# Shaping a minibinder against glutamyl-tRNA amidotransferase

The target is glutamyl-tRNA amidotransferase from a Marinimicrobia bacterium, possibly just one domain of it. The site is a mostly helical surface where positively charged side chains surround hydrophobic ones.

Target sequence: MIDNIKVHLKNAMVNKDKNRITALRNIIAKLKAKEIEKKENLSDAESLKVLQSMGKQLKESISQFTKGNRKDLADKEQEELDILNEFLPTPLSEAEMSIIIDEVINSINATSMSDMGKVMGMSIAKMEGRGDGALISKIVKDKLS

Starting binder, 63 residues: SAEELWQAEFEKLLSILKEIADSPDQAEELFNEYMDIEEDEEKKRFMRRKFAKALRRMRRAAQ

A model of the two together, with the target as the first chain:
């Protein structure tokens, strides 16, 4: 993932797109920081988790700036979020999440709420960062209860 | 020749860095990031030598 983002950074430099350069450098810095913490290269799944965490933080900042009537700052954060989203997969629909959760439930013969933690963990991993945690929790609870 | 192509690419890159970088230190960071994906070690040595000269001039002018 980092190498692909570096190619995009080179192209942004050729285009003299300062805002895009800044956003891509921030993404690379976050991924590099996680590699240092882990002491090894990130898998694509691990890289996606880092990007999704960044996306959540940007959405929170946009909300705070909007509530504070700072549209100028919210727009800057939105531009960074739009660039970040270029490297994120399309979110899974509720139906797609339900299919994956069924596969997990069947694979371990989960039958009750005592299995919820295991089903949740395996489902999130299998979705490879495309799932919505709140919806996953709701779907798993509905299926196991 | 290879060096003629590398010189042309270097001159273009240097012009870009002078326009977009906020400081000589940022120009160096961006140059290193540009070169990081380059696999040709002879090209990297060539461009790094040229950039070292340019960077010294940029730092002197910023004093």
């Amino acid at each position: 993932m980092i190498d692909n983002i570096k190619v995009h950074l080179k192209n942004a430099m050729v285009n003299k797109d300062k805002n895009r350069i800044t956003a891509l450098r921030n993404i690379i810095a976050k991924l590099k920081a996680k590699e240092i913490e882990k002491k090894e290269n990130l898998s694509d799944a691990e890289s996606l988790k880092v990007l999704q965490s960044m996306g959540k933080q940007l959405k929170e900042s946009i909300s705070q700036f909007t509530k504070g009537n700072r549209k100028d700052l919210a727009d800057k954060e939105q531009e960074e979020l739009d660039i970040l989203n270029e490297f994120l997969p399309t979110p899974l629909s509720e139906a797609e999440m339900s299919i994956i959760i069924d596969e997990v439930i069947n694979s371990i013969n989960a039958t009750s709420m005592s299995d919820m933690g295991k089903v949740m963990g395996m489902s999130i991993a299998k979705m490879e960062g495309r799932g919505d945690g709140a919806l996953i929790s709701k779907i798993v609870k509905d299926k196991l209860s | 020749s290879a060096e003629e192509l590398w010189q042309a690419e270097f001159e273009k890159l240097l012009s870009i860095l002078k326009e977009i970088a906020d400081s000589p230190d940022q120009a160096e960071e961006l140059f290193n990031e540009y070169m990081d994906i380059e696999e040709d070690e002879e090209k990297k040595r060539f461009m790094r030598r040229k950039f070292a000269k340019a960077l010294r001039r940029m730092r002197r002018a910023a004093q």

The target's Lys6, Lys10, Lys16, Lys18 and Arg25 supply the charge, while Val7, Leu9, Met13, Val14 and Ile21 offer nonpolar surface. The binder meets them with its first two helices and the connecting loop.

Every structure and binding outcome here is computed, and nothing has been measured. Each candidate carries mutations in the binder and is compared with the working design, the best one so far.

## The hydrophobic middle of the interface

Is p.Ile20Leu/p.Leu30Asn predicted to strengthen or weaken binding?

Result: Predicted to weaken it greatly. In the starting binder, Ile20 rests against the target's Lys16 and Lys18, and Leu30 against its Met13 and Arg25. The candidate has no reliable bound structure, so its new contacts are unknown. Polar asparagine may suit Met13 poorly, though either mutation could be responsible.

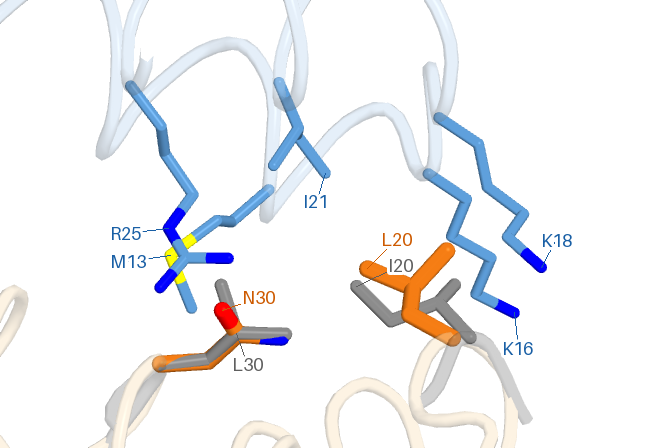
The p.Ile20Leu/p.Leu30Asn candidate overlaid on the earlier pose near target Met13, Lys16, Lys18 and Arg25, with old side chains gray, new ones orange and target residues blue. Each close-up shows one of several predicted models, with close polar atoms joined by dashes; the description keeps to bonds found in a majority of the models.

Is binding enhanced by p.Glu33Ile/p.Ile37Gln?

Result: No, predicted binding is diminished. The binder's Glu33 lies on target Leu9 and forms a salt bridge, a pairing of opposite charges, with Arg25. Its Ile37 covers target Lys6, Val7 and Lys10. The candidate removes that bridge and puts a polar group by Val7, and its placement becomes uncertain.

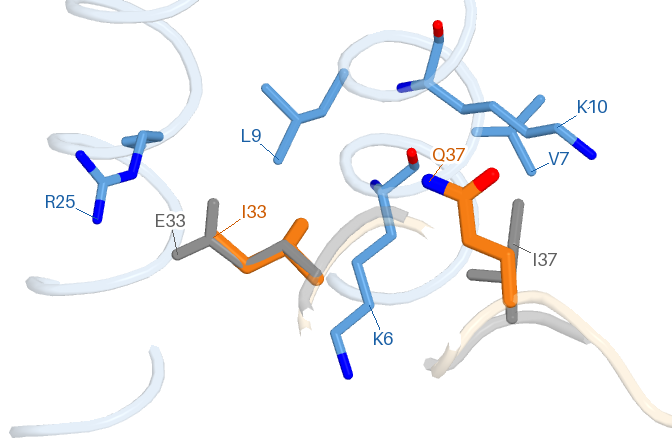
Overlay of p.Glu33Ile/p.Ile37Gln on the earlier pose, with target Lys6, Val7, Leu9, Lys10 and Arg25.

Does p.Glu33Ala/p.Tyr34Trp gain or lose affinity?

Result: It loses predicted affinity, with no dependable pose. Alanine gives up both the charge and the reach of Glu33, while tryptophan enlarges the ring that sits on target Lys10 and Met13. Their effects cannot be separated here.

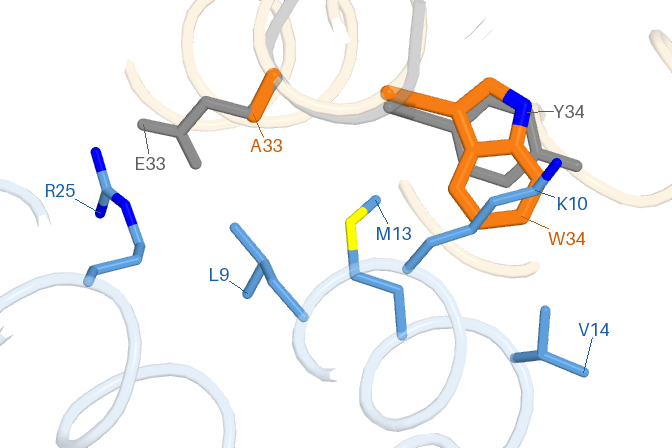
Overlay of p.Glu33Ala/p.Tyr34Trp on the earlier pose, with target Leu9, Lys10, Met13 and Arg25.

Where does p.Leu30Lys stand relative to the working design?

Result: Far behind in predicted binding, and without a settled pose. Lysine brings a positive charge to where leucine touches target Met13 and Arg25. Together with the asparagine candidate, this suggests that position 30 needs a nonpolar side chain.

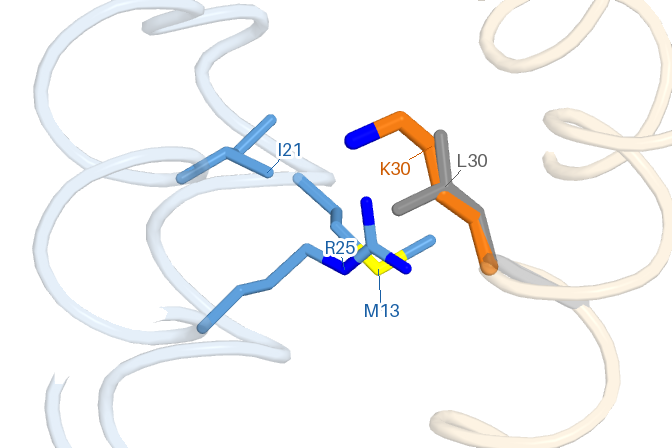
Overlay of p.Leu30Lys on the earlier pose, with target Met13, Ile21 and Arg25.

What does p.Tyr34Arg/p.Ile37Leu do to complex formation?

Result: Complex formation is predicted to be strongly disfavoured. Arginine replaces an aromatic ring beside target Lys10 and may be repelled, while leucine changes the shape facing Val7. Without a trustworthy model, neither can be singled out.

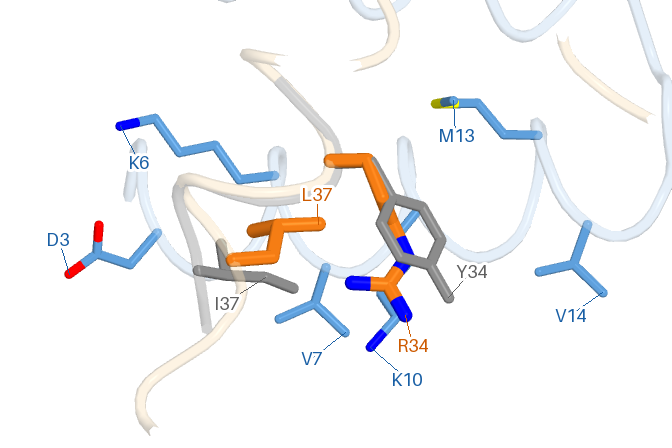
Overlay of p.Tyr34Arg/p.Ile37Leu on the earlier pose, with target Lys6, Val7, Lys10 and Met13.

## Around the salt bridges

Does p.Asp36Leu sacrifice binding strength?

Result: Yes, much of the predicted strength is sacrificed. The binder's Asp36 touches target Lys6 and pairs with its charge. Leucine cannot make that salt bridge, which may be why the binder no longer docks convincingly.

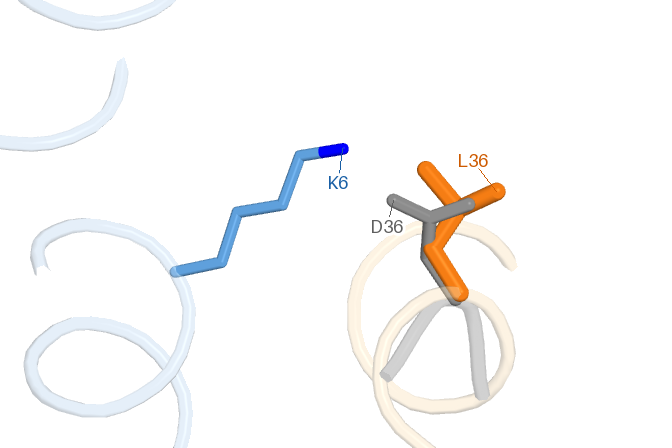
Overlay of p.Asp36Leu on the earlier pose, with target Lys6.

Is p.Glu33Leu predicted to strengthen or weaken binding?

Result: Predicted to weaken it sharply, leaving the pose unresolved. Leucine could in principle suit target Leu9, but here it apparently fails to repay the lost salt bridge to Arg25.

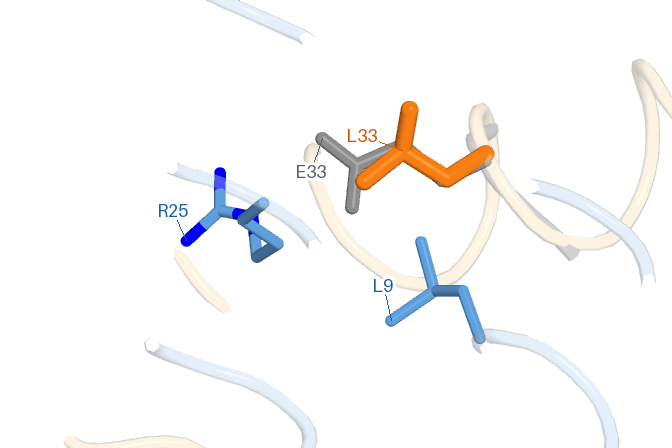
Overlay of p.Glu33Leu on the earlier pose, with target Leu9 and Arg25.

Is binding enhanced by p.Glu19Arg/p.Glu29Gln?

Result: No, predicted binding is greatly diminished. The binder's Glu19 pairs with target Lys16, and its Glu29 with Arg25. Reversing one charge and neutralizing the other probably erodes the attraction to this positive surface, and no clear pose emerges.

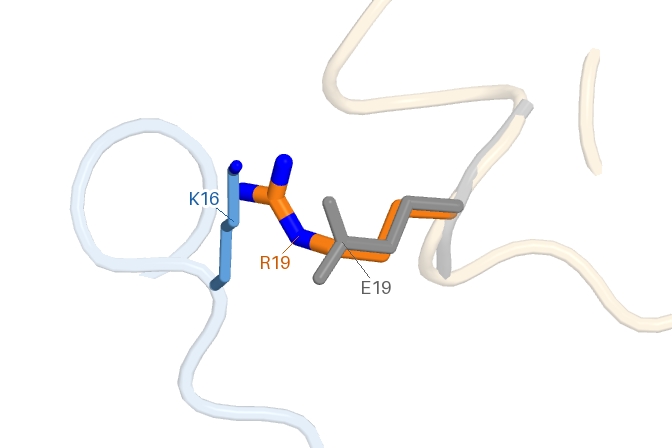
The p.Glu19Arg mutation overlaid on the earlier pose, with target Lys16.

## Helix 1 and the flanks of helix 2

Does p.Gln26Trp/p.Ile37Gln gain or lose affinity?

Result: It loses predicted affinity. The binder's Gln26 only grazes target Arg25, and the model is too uncertain to place its bulky replacement. Both candidates with Gln37 fall behind, hinting that target Val7 prefers a nonpolar neighbour, although neither isolates that mutation.

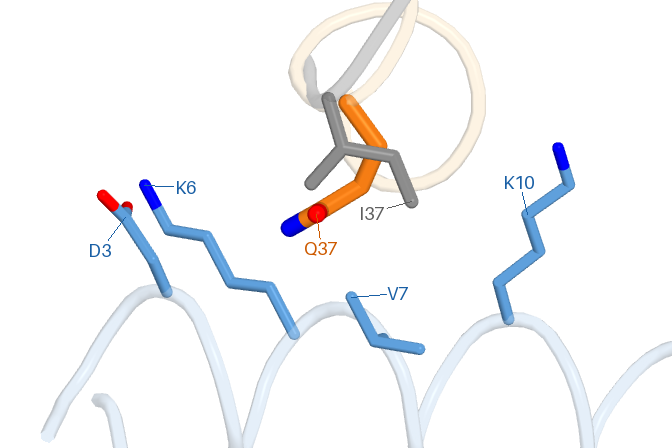
The p.Ile37Gln mutation overlaid on the earlier pose, with target Lys6, Val7 and Lys10.

Where does p.Ile20Asp stand relative to the working design?

Result: Far behind in predicted binding, with no credible pose. An acid might seem a natural partner for target Lys16 and Lys18. But lysine has a long hydrocarbon stem, and Ile20 probably contributes by lying against those stems, a job aspartate does poorly.

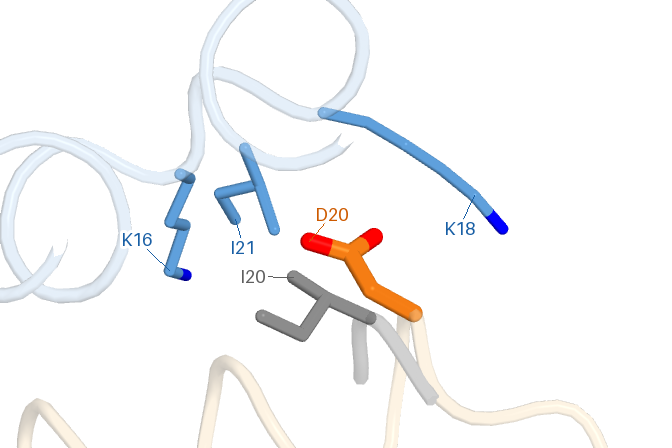
Close-up of p.Ile20Asp with target Lys16, Lys18 and Ile21.

What does p.Ile20Val/p.Asp36Leu do to complex formation?

Result: Complex formation is predicted to be heavily disfavoured, and the docking is unreliable. Valine shortens the side chain facing target Lys16 and Lys18, while leucine removes the bridge to Lys6. Leu36 alone already causes a large drop, so this says little about valine.

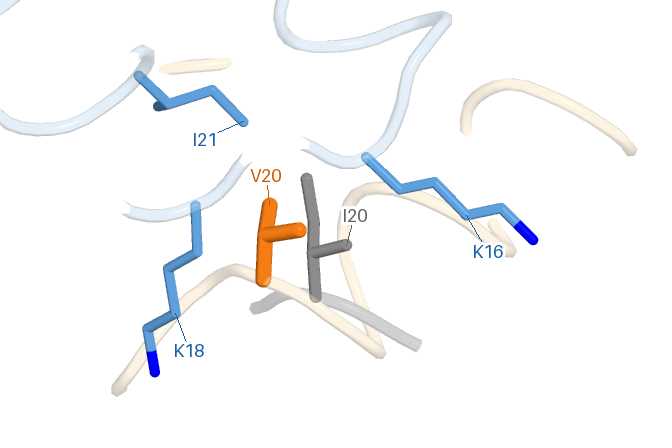
Close-up of p.Ile20Val with target Lys16, Lys18 and Ile21.

Does p.Ile16Val/p.Tyr34Phe sacrifice binding strength?

Result: Yes, predicted strength falls. The binder's Ile16, which touches target Lys16, loses a carbon, and the ring over target Lys10 and Met13 loses its hydroxyl. These modest trims leave no firm pose, and the original contacts do not reveal why.

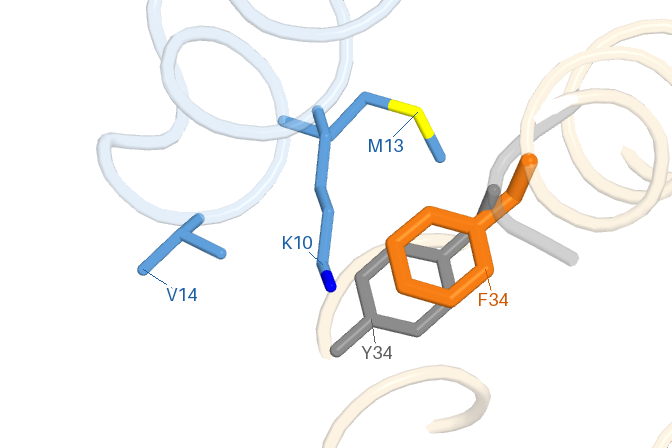
Close-up of p.Tyr34Phe with target Lys10, Met13 and Val14.

Is p.Ile20Val/p.Ile37Leu predicted to strengthen or weaken binding?

Result: Predicted to weaken it, with the binder's placement in doubt. Both positions stay hydrophobic, so shape may be the issue. Leucine branches farther from the backbone than isoleucine and could sit differently on target Val7, though valine may also contribute.

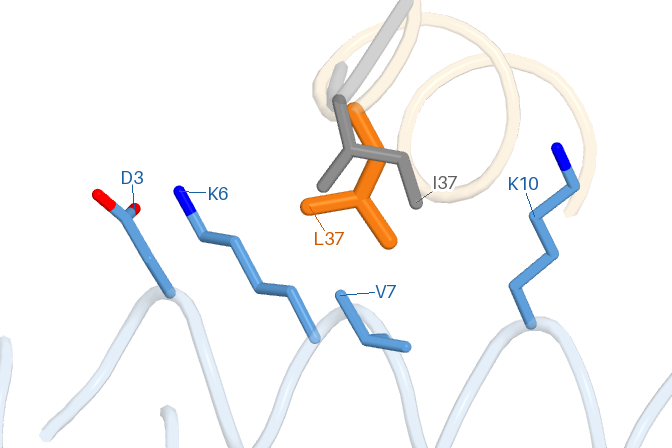
The p.Ile37Leu mutation overlaid on the earlier pose, with target Lys6, Val7 and Lys10.

Is binding enhanced by p.Ile20Met/p.Asp22Phe?

Result: No, predicted binding is diminished and the pose is ambiguous. Both original residues meet target Lys18, Ile20 by packing and the loop residue Asp22 by a salt bridge. Flexible methionine alters the former, and phenylalanine rules out the latter.

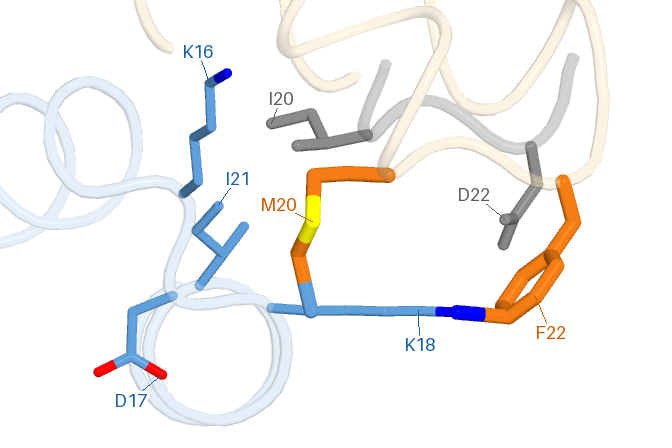
Close-up of p.Ile20Met/p.Asp22Phe with target Lys16, Asp17, Lys18 and Ile21.

Does p.Asp36Arg gain or lose affinity?

Result: It loses a great deal of predicted affinity and has no well-defined pose. Arginine sets a like charge opposite target Lys6. Since neutral leucine also fares badly, losing the acid may be explanation enough. The starting binder remains the working design.

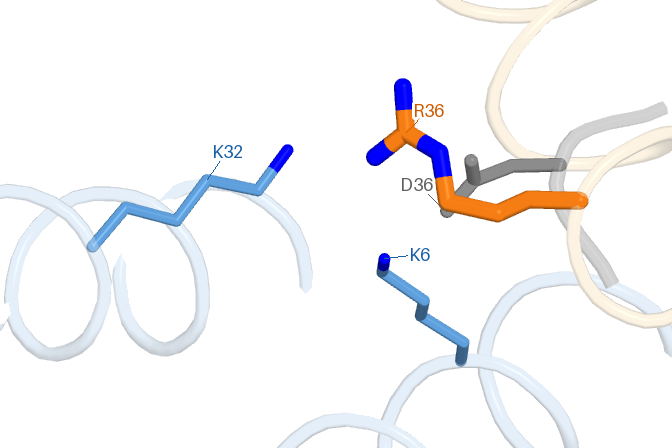
Close-up of p.Asp36Arg with target Lys6 and Lys32.

## The surfaces facing Met13 and Val7

Where does p.Glu33Ile/p.Tyr34Trp stand relative to the working design?

Result: Ahead in predicted binding, so it becomes the working design. Ile33 gives up contact with target Arg25, including the salt bridge, but keeps Leu9 and adds Lys6. Trp34 retains target Lys10 and Met13 and extends to Val14.

Elsewhere, the binder's Ile16 shifts from target Lys16 to Met13, Ile20 also reaches Met13, and Gln26 settles against Arg25. Asp36 stops packing on Lys6 but keeps their salt bridge. Broader hydrophobic coverage plausibly outweighs the lost charge pair. Each mutation has fallen behind with a different partner, so the credit belongs to the combination.

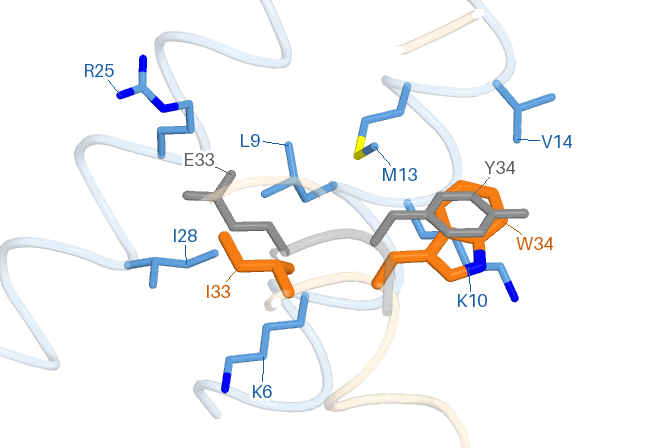
Close-up of p.Glu33Ile/p.Tyr34Trp with target Lys6, Leu9, Lys10, Met13, Val14 and Arg25.

What does p.Ile20Val/p.Arg48Lys do to complex formation?

Result: Complex formation is predicted to be favoured, and both mutations carry forward. Val20 keeps target Lys16 and Lys18 while trading Met13 for Ile21. The binder's Leu30 gains target Leu9 and Ile21, and its Glu29 now packs against Arg25.

The smaller valine may let the helices seat more closely. Position 48, in helix 3, has no stable target contact before or after, but an indirect effect remains possible. Valine's earlier losses came with other partners and without Ile33 and Trp34.

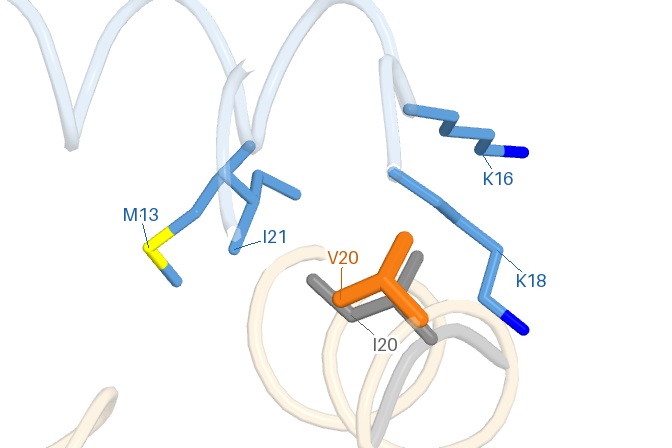
Close-up of p.Ile20Val with target Met13, Lys16, Lys18 and Ile21.

Does p.Ile37Met sacrifice binding strength?

Result: Yes, predicted strength drops steeply, so the mutation is discarded. Methionine touches target Lys6, Val7 and Lys10 just as isoleucine does, while the binder's Glu29 loses its packing on Arg25. These contacts hardly explain so large a fall, but a longer, more flexible chain may fit less well.

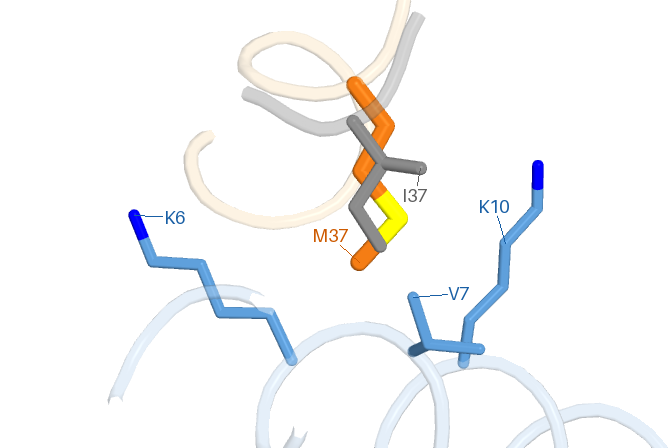
Close-up of p.Ile37Met with target Lys6, Val7 and Lys10.

Is p.Ile37Val predicted to strengthen or weaken binding?

Result: Predicted to strengthen it, and the mutation is kept. Valine also meets target Lys6, Val7 and Lys10, so the contacts alone do not explain the gain. The comparison with methionine suggests a preference for a compact side chain branched near the backbone.

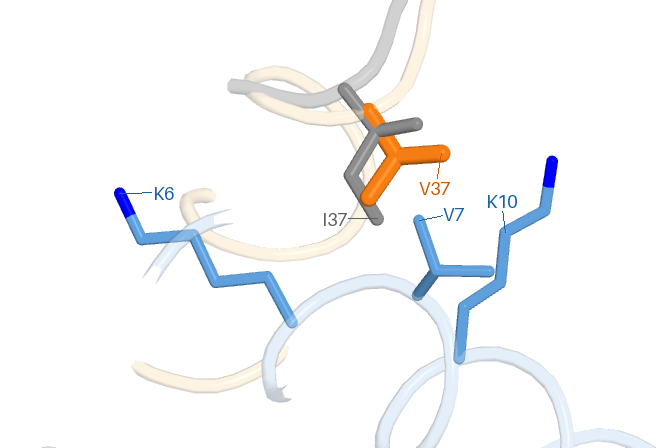
Close-up of p.Ile37Val with target Lys6, Val7 and Lys10.

## What the target wants from a binder

The best design overall is p.Ile20Val/p.Glu33Ile/p.Tyr34Trp/p.Ile37Val/p.Arg48Lys. Its predicted binding is far better than the starting binder's, and its interface is modelled with confidence.

Final binder: SAEELWQAEFEKLLSILKEVADSPDQAEELFNIWMDVEEDEEKKRFMKRKFAKALRRMRRAAQ

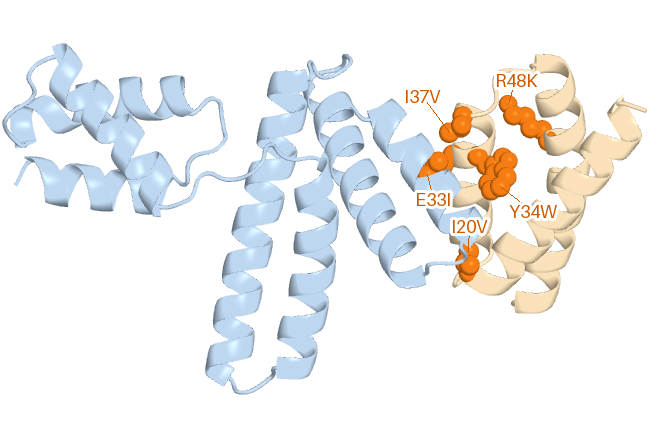
The whole final complex, with the target pale blue, the binder pale orange and side chains that differ from the start as orange spheres.

The predictions favour a hydrophobic centre with carefully sized side chains. The binder's Leu30 spans target Leu9, Met13, Ile21 and Arg25, with Ile16 also on Met13. Branched Ile33 and aromatic Trp34 work as a pair across target Lys6, Leu9, Lys10, Met13 and Val14. In that setting, small valines suit position 20, by target Ile21, and position 37, by target Val7.

Around that centre, the models favour keeping acids: binder Glu19 for target Lys16, Asp22 for Lys18, Glu29 for Arg25 and Asp36 for Lys6. The evidence is clearest for Asp36, the only one of these mutated alone.

They disfavour lysine at binder position 30, aspartate at 20, leucine or arginine at 36, and methionine at 37. Even beside a target lysine, the predicted preference can be for nonpolar packing over charge, and a mutation's value can depend on its neighbours.